The target was a four-helix bundle protein from Chloroflexota. Its binding site spanned a helical surface and an adjoining loop, and the binder was a helical minibinder of 88 residues.

Target sequence: MKRRTKSGEAVGKGFEDLKAWQLARQLMIECHKVADALPAKERYDLAPQMRRSSKSVRANITEGYGRYHYLDSLRFYYIARGSLNETIDHIITAHDLTYIDDTRFQELYDLGREAERTLNGYIGYVRRLKTGSKDYGDKYILAADETPASLKE

Starting binder: SEEDLIQKASDTFSLLIRAIDAGASKEEIERRMENYLKAARELLSKYPEFINKFKALFSVVSLFLQDAGQEELKKKLDKEAEEILEEN

Here is the predicted structure of the unmutated complex.
């Protein structure tokens, strides 16, 4: 039975890596539906902001996926996380202004929080992965390690 | 070099995705898709450890093509990607 490979981890990781992207895509689609239904007074305000921020989430995750160096990927994922927080705020705003009912709000809010949780989990996974060689891993400067202002003064 | 092949694979992926997302013509998308697949094949022929990364990335391209209504190009991509996987 020793001929069975130990490959299952690599295959599972490939599929799992796409989950944050798939949730971001779903969120973008749903946010565009909301934006399309907003009243005319939001045509140049909330609607384009919602479209832009939700597109930005998927776009930045996509760019990060296209990078092979984990440091490059992380930069894009942090930008995506900022856009995701902005998108969730737009969903809250749409609900506060009564453009979407409680059921629709809960659906979008839950989707946005699932995307955030999944993206944060993936960021943590990538930060724990070293890029193959000692040169990358040992010289990796974690974003959480940036020098506090009090130490630089 | 390894870095050159990686950079080419990254750049061609990004150019392809951006073209699909921007609603470029079928001909432009196809041209960029061919560039992407060529770069991926070159990378994998020398560095097969990137095979799982390739699986993830072509799946993303396939979904972009589907969303853009590019069913013919999606079928072509899926077929060529499977051939690349079988070669490696």
């Amino acid at each position: 039975m020793k001929r069975r490979t130990k490959s299952g981890e690599a295959v599972g990781k490939g599929f799992e890596d796409l989950k944050a992207w798939q949730l971001a895509r779903q969120l973008m689609i749903e946010c565009h539906k909301v934006a399309d239904a907003l009243p005319a007074k939001e045509r140049y305000d909330l609607a384009p902001q919602m479209r832009r921020s939700s597109k930005s989430v998927r776009a930045n995750i996509t760019e990060g996926y296209g990078r092979y160096h984990y440091l490059d990927s992380l930069r894009f994922y942090y930008i995506a996380r900022g856009s995701l927080n902005e998108t969730i705020d737009h969903i809250i705003t749409a609900h506060d202004l009564t453009y979407i009912d409680d059921t629709r709000f809960q659906e979008l809010y839950d989707l946005g929080r699932e995307a955030e949780r999944t993206l944060n989990g993936y960021i943590g996974y990538v930060r724990r992965l070293k890029t193959g060689s000692k040169d990358y891993g040992d010289k990796y400067i974690l974003a959480a390690d940036e020098t506090p202002a009090s130490l630089k003064e | 070099s390894e870095e050159d092949l990686i950079q080419k694979a990254s750049d061609t992926f990004s150019l392809l995705i951006r073209a699909i997302d921007a609603g470029a013509s079928k001909e432009e998308i196809e041209r960029r898709m061919e560039n992407y697949l060529k770069a991926a094949r070159e990378l994998l022929s020398k560095y097969p450890e990137f095979i799982n990364k390739f699986k993830a990335l072509f799946s993303v391209v396939s979904l972009f093509l589907q969303d853009a209504g590019q069913e013919e190009l999606k079928k072509k991509l899926d077929k060529e990607a499977e051939e690349i996987l079988e070669e490696n």

The binder's first helix lay along target T62, E63 and G66, while its third helix reached target W21, R25 and Y65. Both met the target's loop at Y68. All structures and changes in binding described here were predicted, not measured.

The first mutant, I6K, replaced a first-helix isoleucine that rested against target Y68. It was predicted to bind far worse than the start, and no reliable pose emerged. A charged side chain was probably a poor substitute for a compact hydrophobic one beside the ring.

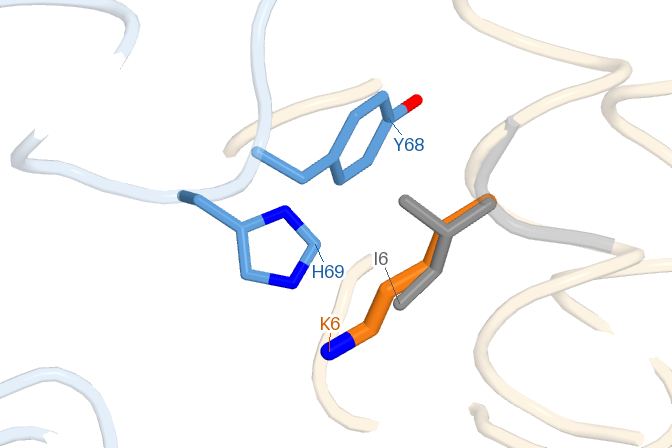
I6K overlaid on the earlier pose, with the old side chain gray, the new one orange, and target Y68 and H69 blue. These views use one predicted model apiece and draw its polar contacts as dashes; the discussion ignores those that don't recur across predictions.

In the third helix, L57K changed a leucine that touched target Y65, G66 and Y68. The substitution was predicted to impair binding. The binder's placement became uncertain, plausibly because burying a lysine there would strip water from its charge.

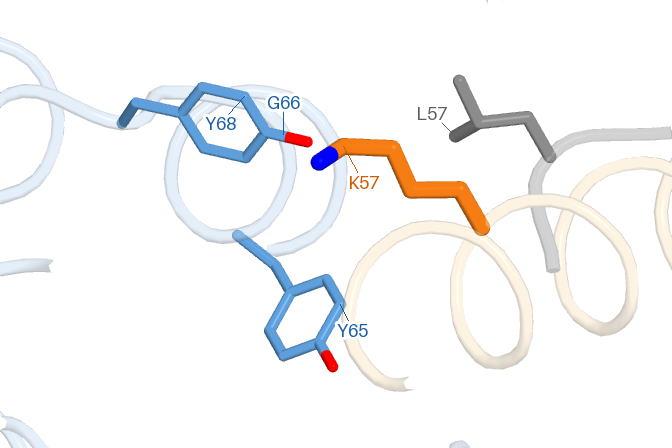
L57K beside target Y65, G66 and Y68.

S10N altered a first-helix serine that hydrogen-bonded to the backbone of target G66. It was predicted to be strongly deleterious. No dependable geometry was obtained, but the larger amide may not have fitted where a hydroxyl approached the main chain.

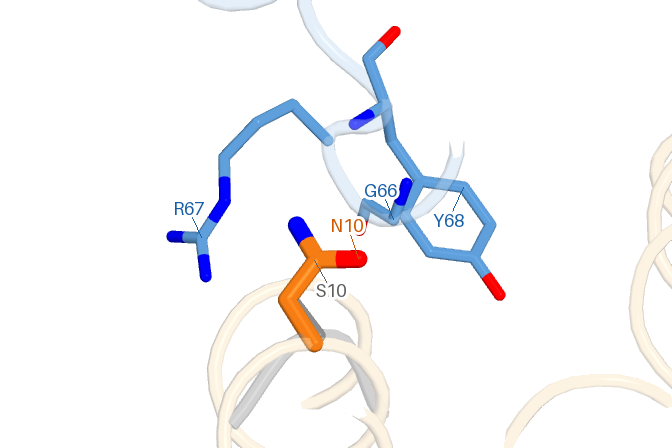
S10N on the earlier pose, with target G66, R67 and Y68.

Binder F64, in the third helix, lay against target W21, R58 and T62, and F64L exchanged its ring for a branched aliphatic group. This was predicted to improve binding greatly, and the mutant became the running best. Leucine kept the contacts with W21 and R58 but lost T62, while binder I17 gained target E63. The smaller residue may have let the neighboring helix settle more closely.

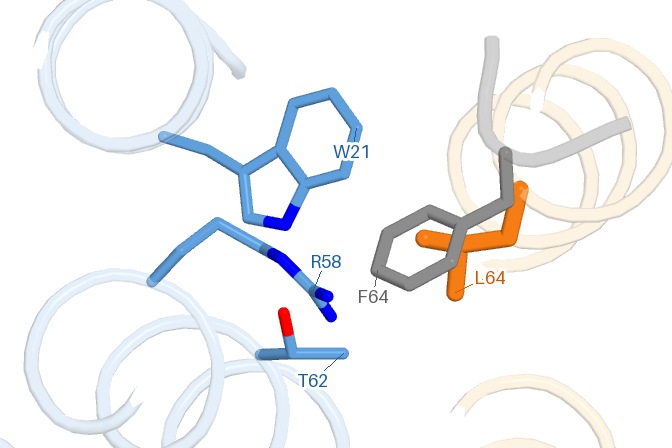
F64L among target W21, R58 and T62.

With L64 carried forward, K53I and L57F were made together in the third helix. The lysine had hydrogen-bonded to the backbone of target Y65 and R67 and leaned on Y68, while the leucine covered Y65 and G66. The pair was predicted to bind far worse and could not be placed reliably. Lost hydrogen bonds, added bulk or both could have been responsible.

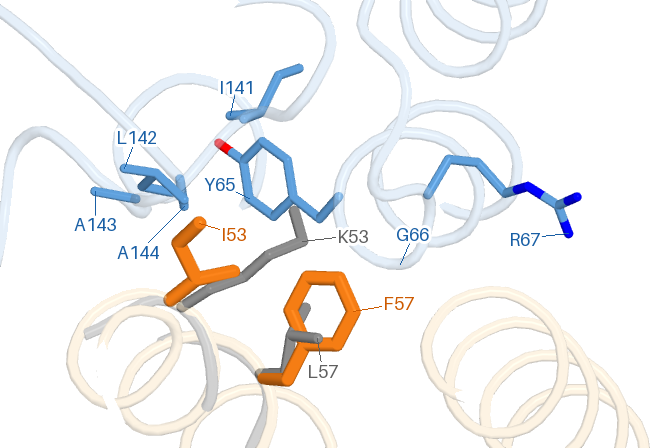
K53I and L57F on the earlier pose, with target Y65 to R67 and I141 to A144.

L57Y changed only the leucine over target Y65 and G66. It was predicted to impair binding severely, leaving no convincing pose. Together with the lysine result, this suggested a spot suited to a medium-sized, nonpolar side chain.

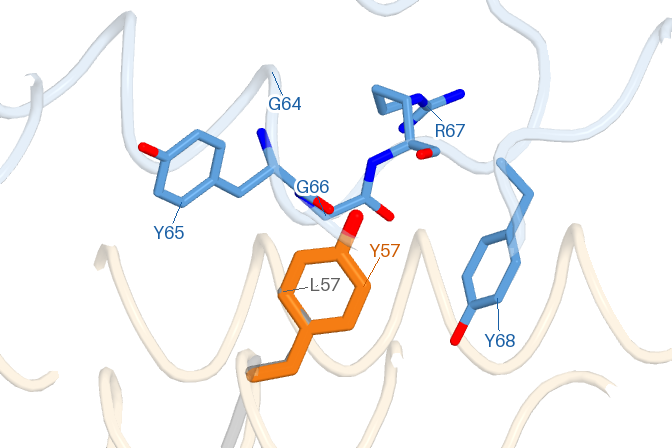
L57Y on the earlier pose, with target G64 to Y68.

I6M put a flexible methionine in place of the isoleucine against target Y68. The mutant was predicted to bind much worse, and its pose was unresolved. Hydrophobicity alone was apparently insufficient, so isoleucine's shape may have mattered.

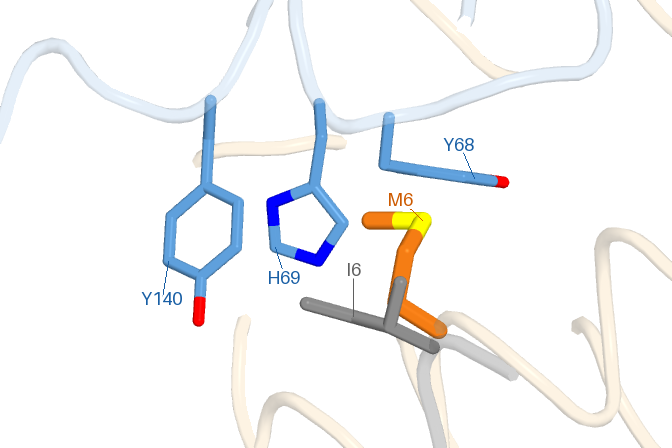
I6M on the earlier pose, with target Y68, H69 and Y140.

The next mutant combined I6L and K53L, changing two residues that touched target Y68, of which the lysine also bonded to the backbone of Y65 and R67. The combination was predicted to be highly deleterious, with no trustworthy pose. A leucine side chain cannot make those hydrogen bonds, although the two substitutions could not be separated here.

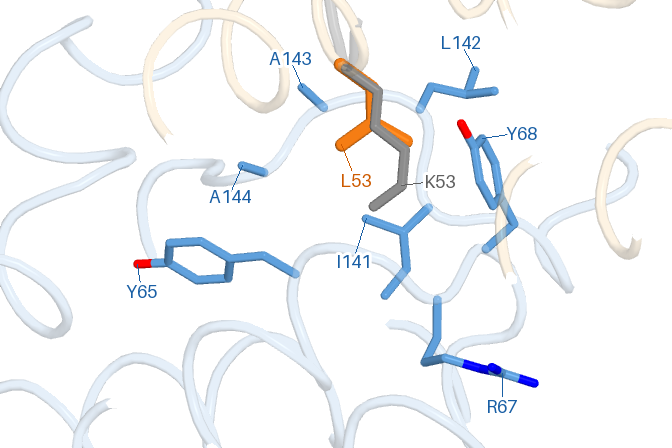
K53L on the earlier pose, with target Y65, R67, Y68 and I141 to A144.

E2S removed a glutamate near the start of the first helix that had no persistent contact with the target. It was predicted to bind far worse than the running best. No well-defined pose resulted, and the contacts did not explain the loss.

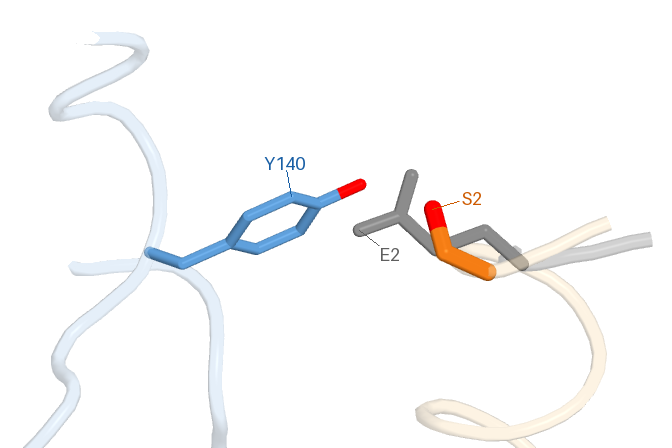
E2S on the earlier pose, with target Y140.

Binder F13, midway along the first helix, covered target T62 and G66. Shortening it through F13L was predicted to impair binding greatly. The leucine only grazed G66, the binder shifted, and binder I17 lost touch with target E63. Glycine leaves a hollow on a helix surface, which the broad ring probably filled better.

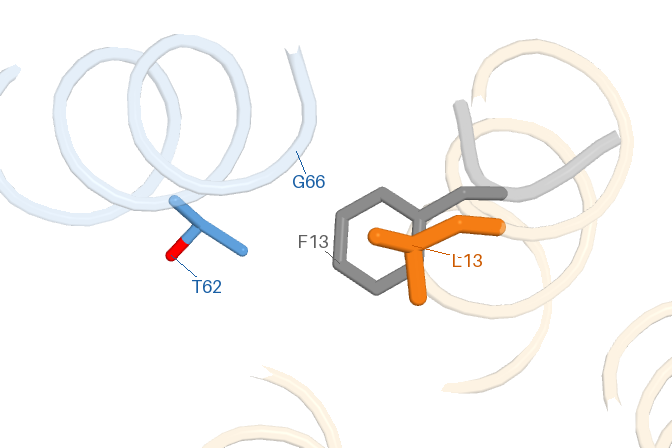
F13L facing target T62 and G66.

V60I added one carbon to a third-helix valine that touched target W21. The mutant was predicted to bind better and became the running best, retaining L64. Isoleucine kept W21 and also reached target Y65, so it likely filled spare room between the two aromatic residues.

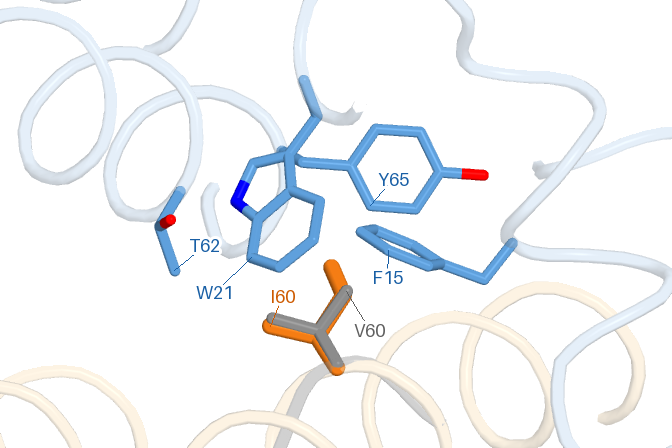
V60I, with the old binder overlaid on the new pose, near target F15, W21, T62 and Y65.

In the loop before the third helix, F50M replaced a phenylalanine then in contact with target Y68, Y140 and L142. This was predicted to be strongly deleterious. The pose was uncertain, but a flexible chain may have supported those residues less well than a rigid ring.

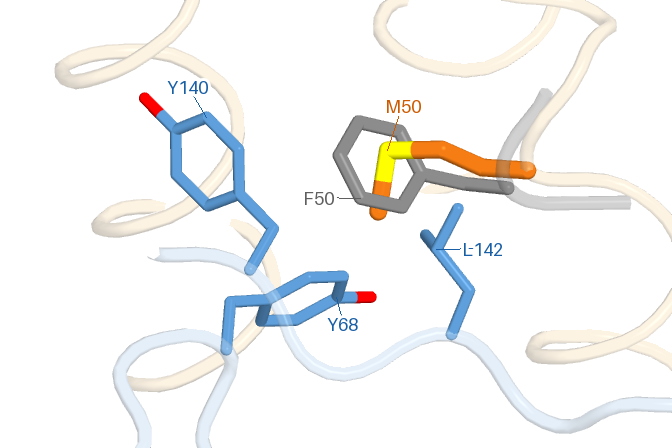
F50M on the earlier pose, with target Y68, Y140 and L142.

K53L was then made alone, removing the lysine that lay along target Y68 and bonded to the backbone of Y65 and R67. It was predicted to impair binding severely, without a reliable pose. Every mutant lacking this lysine had fared badly, which suggested that its amino group anchored the binder to the target's main chain.

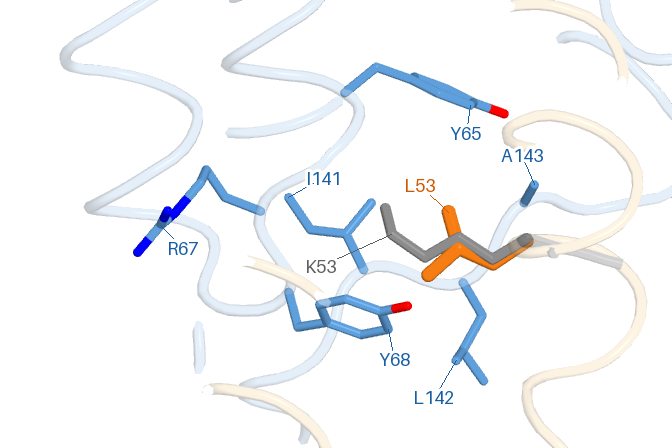
K53L on the earlier pose, with target Y65, R67, Y68 and I141 to A143.

F13L was paired with E82L, changing both the ring over target T62 and G66 and a fourth-helix glutamate with no lasting target contact. The mutant was predicted to bind far worse. Binder L13 scarcely reached G66, and L82 found no partner. Binder I17 also lost target E63, and binder D21 lost a backbone hydrogen bond with target K55. Given its effect alone, F13L was the likely cause.

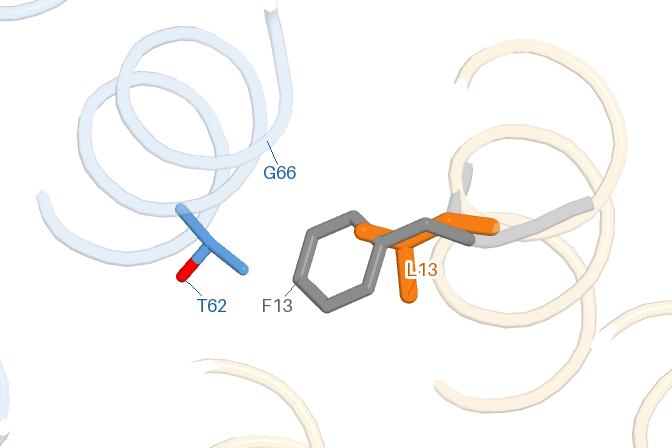
F13L with target T62 and G66.

I17T and L63T introduced two threonines. In the first helix, I17 had touched target T62 and E63, and in the third, L63 had touched target F15 and W21. Together they were predicted to be beneficial, and both joined L64 and I60 in the running best. Binder T17 kept only T62, while binder T63 met target W21 and R25. Smaller, more polar residues may have suited the nearby charges, but neither substitution could be credited alone.

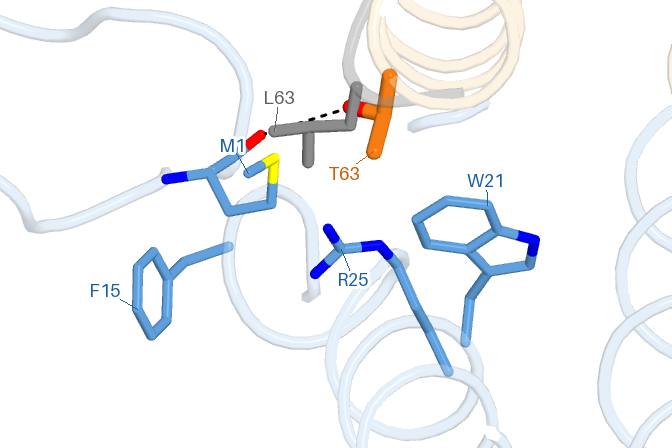
L63T with target M1, F15, W21 and R25.

S10H came next, together with N52L. The serine bonded to the backbone of target G66 and touched Y68, whereas the third-helix asparagine by then had no stable contact. The pair was predicted to impair binding. Histidine hydrogen-bonded to target R67 and lay against R67 and Y68, and leucine reached target K13. These additions may not have repaid the loss of the G66 bond.

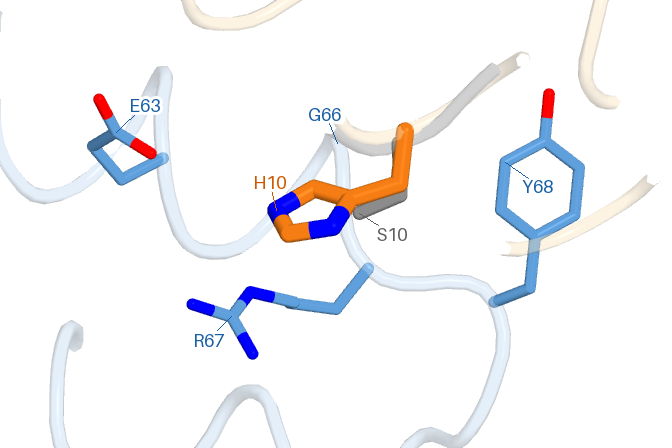
S10H with target E63, G66, R67 and Y68.

N52E placed a negative charge at that same unengaged third-helix position. It was predicted to be neutral and was not kept. The glutamate likewise made no regular contact, which probably explained the indifference.

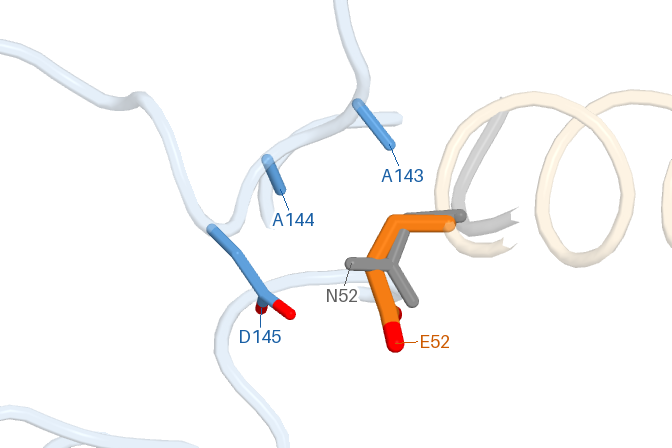
N52E with target A143, A144 and D145.

S10E and F13Q changed both the serine that engaged target G66 and Y68 and the ring over target T62 and G66. This mutant was predicted to bind much worse. Glutamate lay against target R67 and Y68, forming a salt bridge with the former and a hydrogen bond to the latter's backbone, but it also approached the negative charge of target D72. Glutamine only brushed T62 and G66. Repulsion and lost packing may have outweighed the new polar contacts.

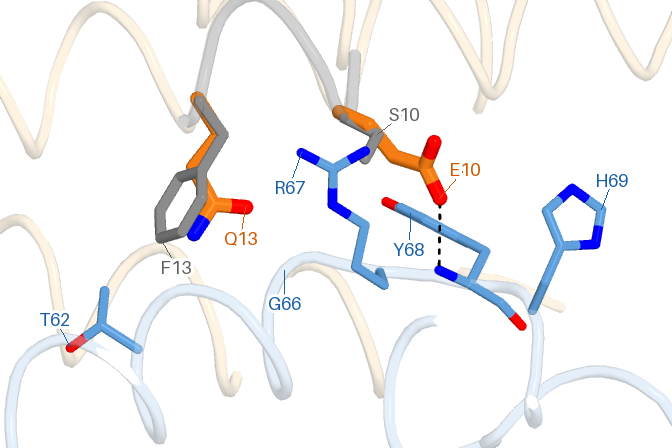
S10E and F13Q with target T62 and G66 to H69.

The best design overall carried I17T, V60I, L63T and F64L. It was predicted to bind far better than the start, with a confidently modelled interface.

Final binder: SEEDLIQKASDTFSLLTRAIDAGASKEEIERRMENYLKAARELLSKYPEFINKFKALFSIVSTLLQDAGQEELKKKLDKEAEEILEEN

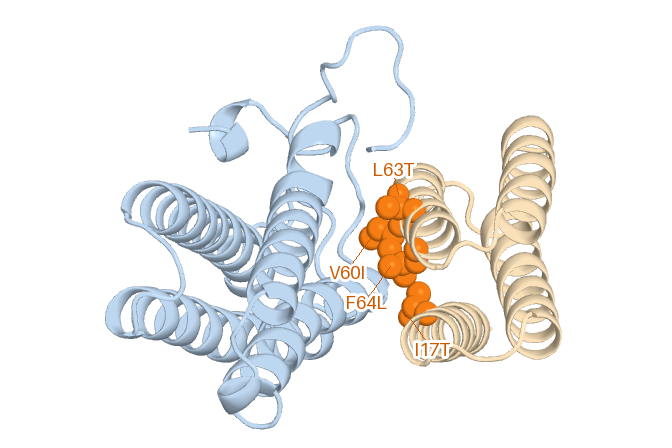
The final complex, with the target pale blue, the binder pale orange and side chains that differ from the start as orange spheres.

The predictions favored a binder that surrounded target Y68 with I6 and F50, supported by A9 and L43, and held the nearby backbone through a small hydroxyl at binder position 10 and a lysine at 53. Over target G66 they preferred phenylalanine at 13 and leucine at 57. Around target W21 they favored aliphatic residues of well-matched size, isoleucine at 60 and leucine at 64, while threonines at 17 and 63 were favored as a pair. Binder R18, D21 and D67 formed salt bridges with target E63, R58 and R25, respectively, although these positions were never varied.

The changes to avoid, by these predictions, were lysine or methionine at binder position 6, charge or aromatic bulk at 57, larger residues at 10, loss of the rings at 13 and 50, and hydrophobic replacements for K53. Binder E2 was also better kept, for reasons the contacts did not reveal.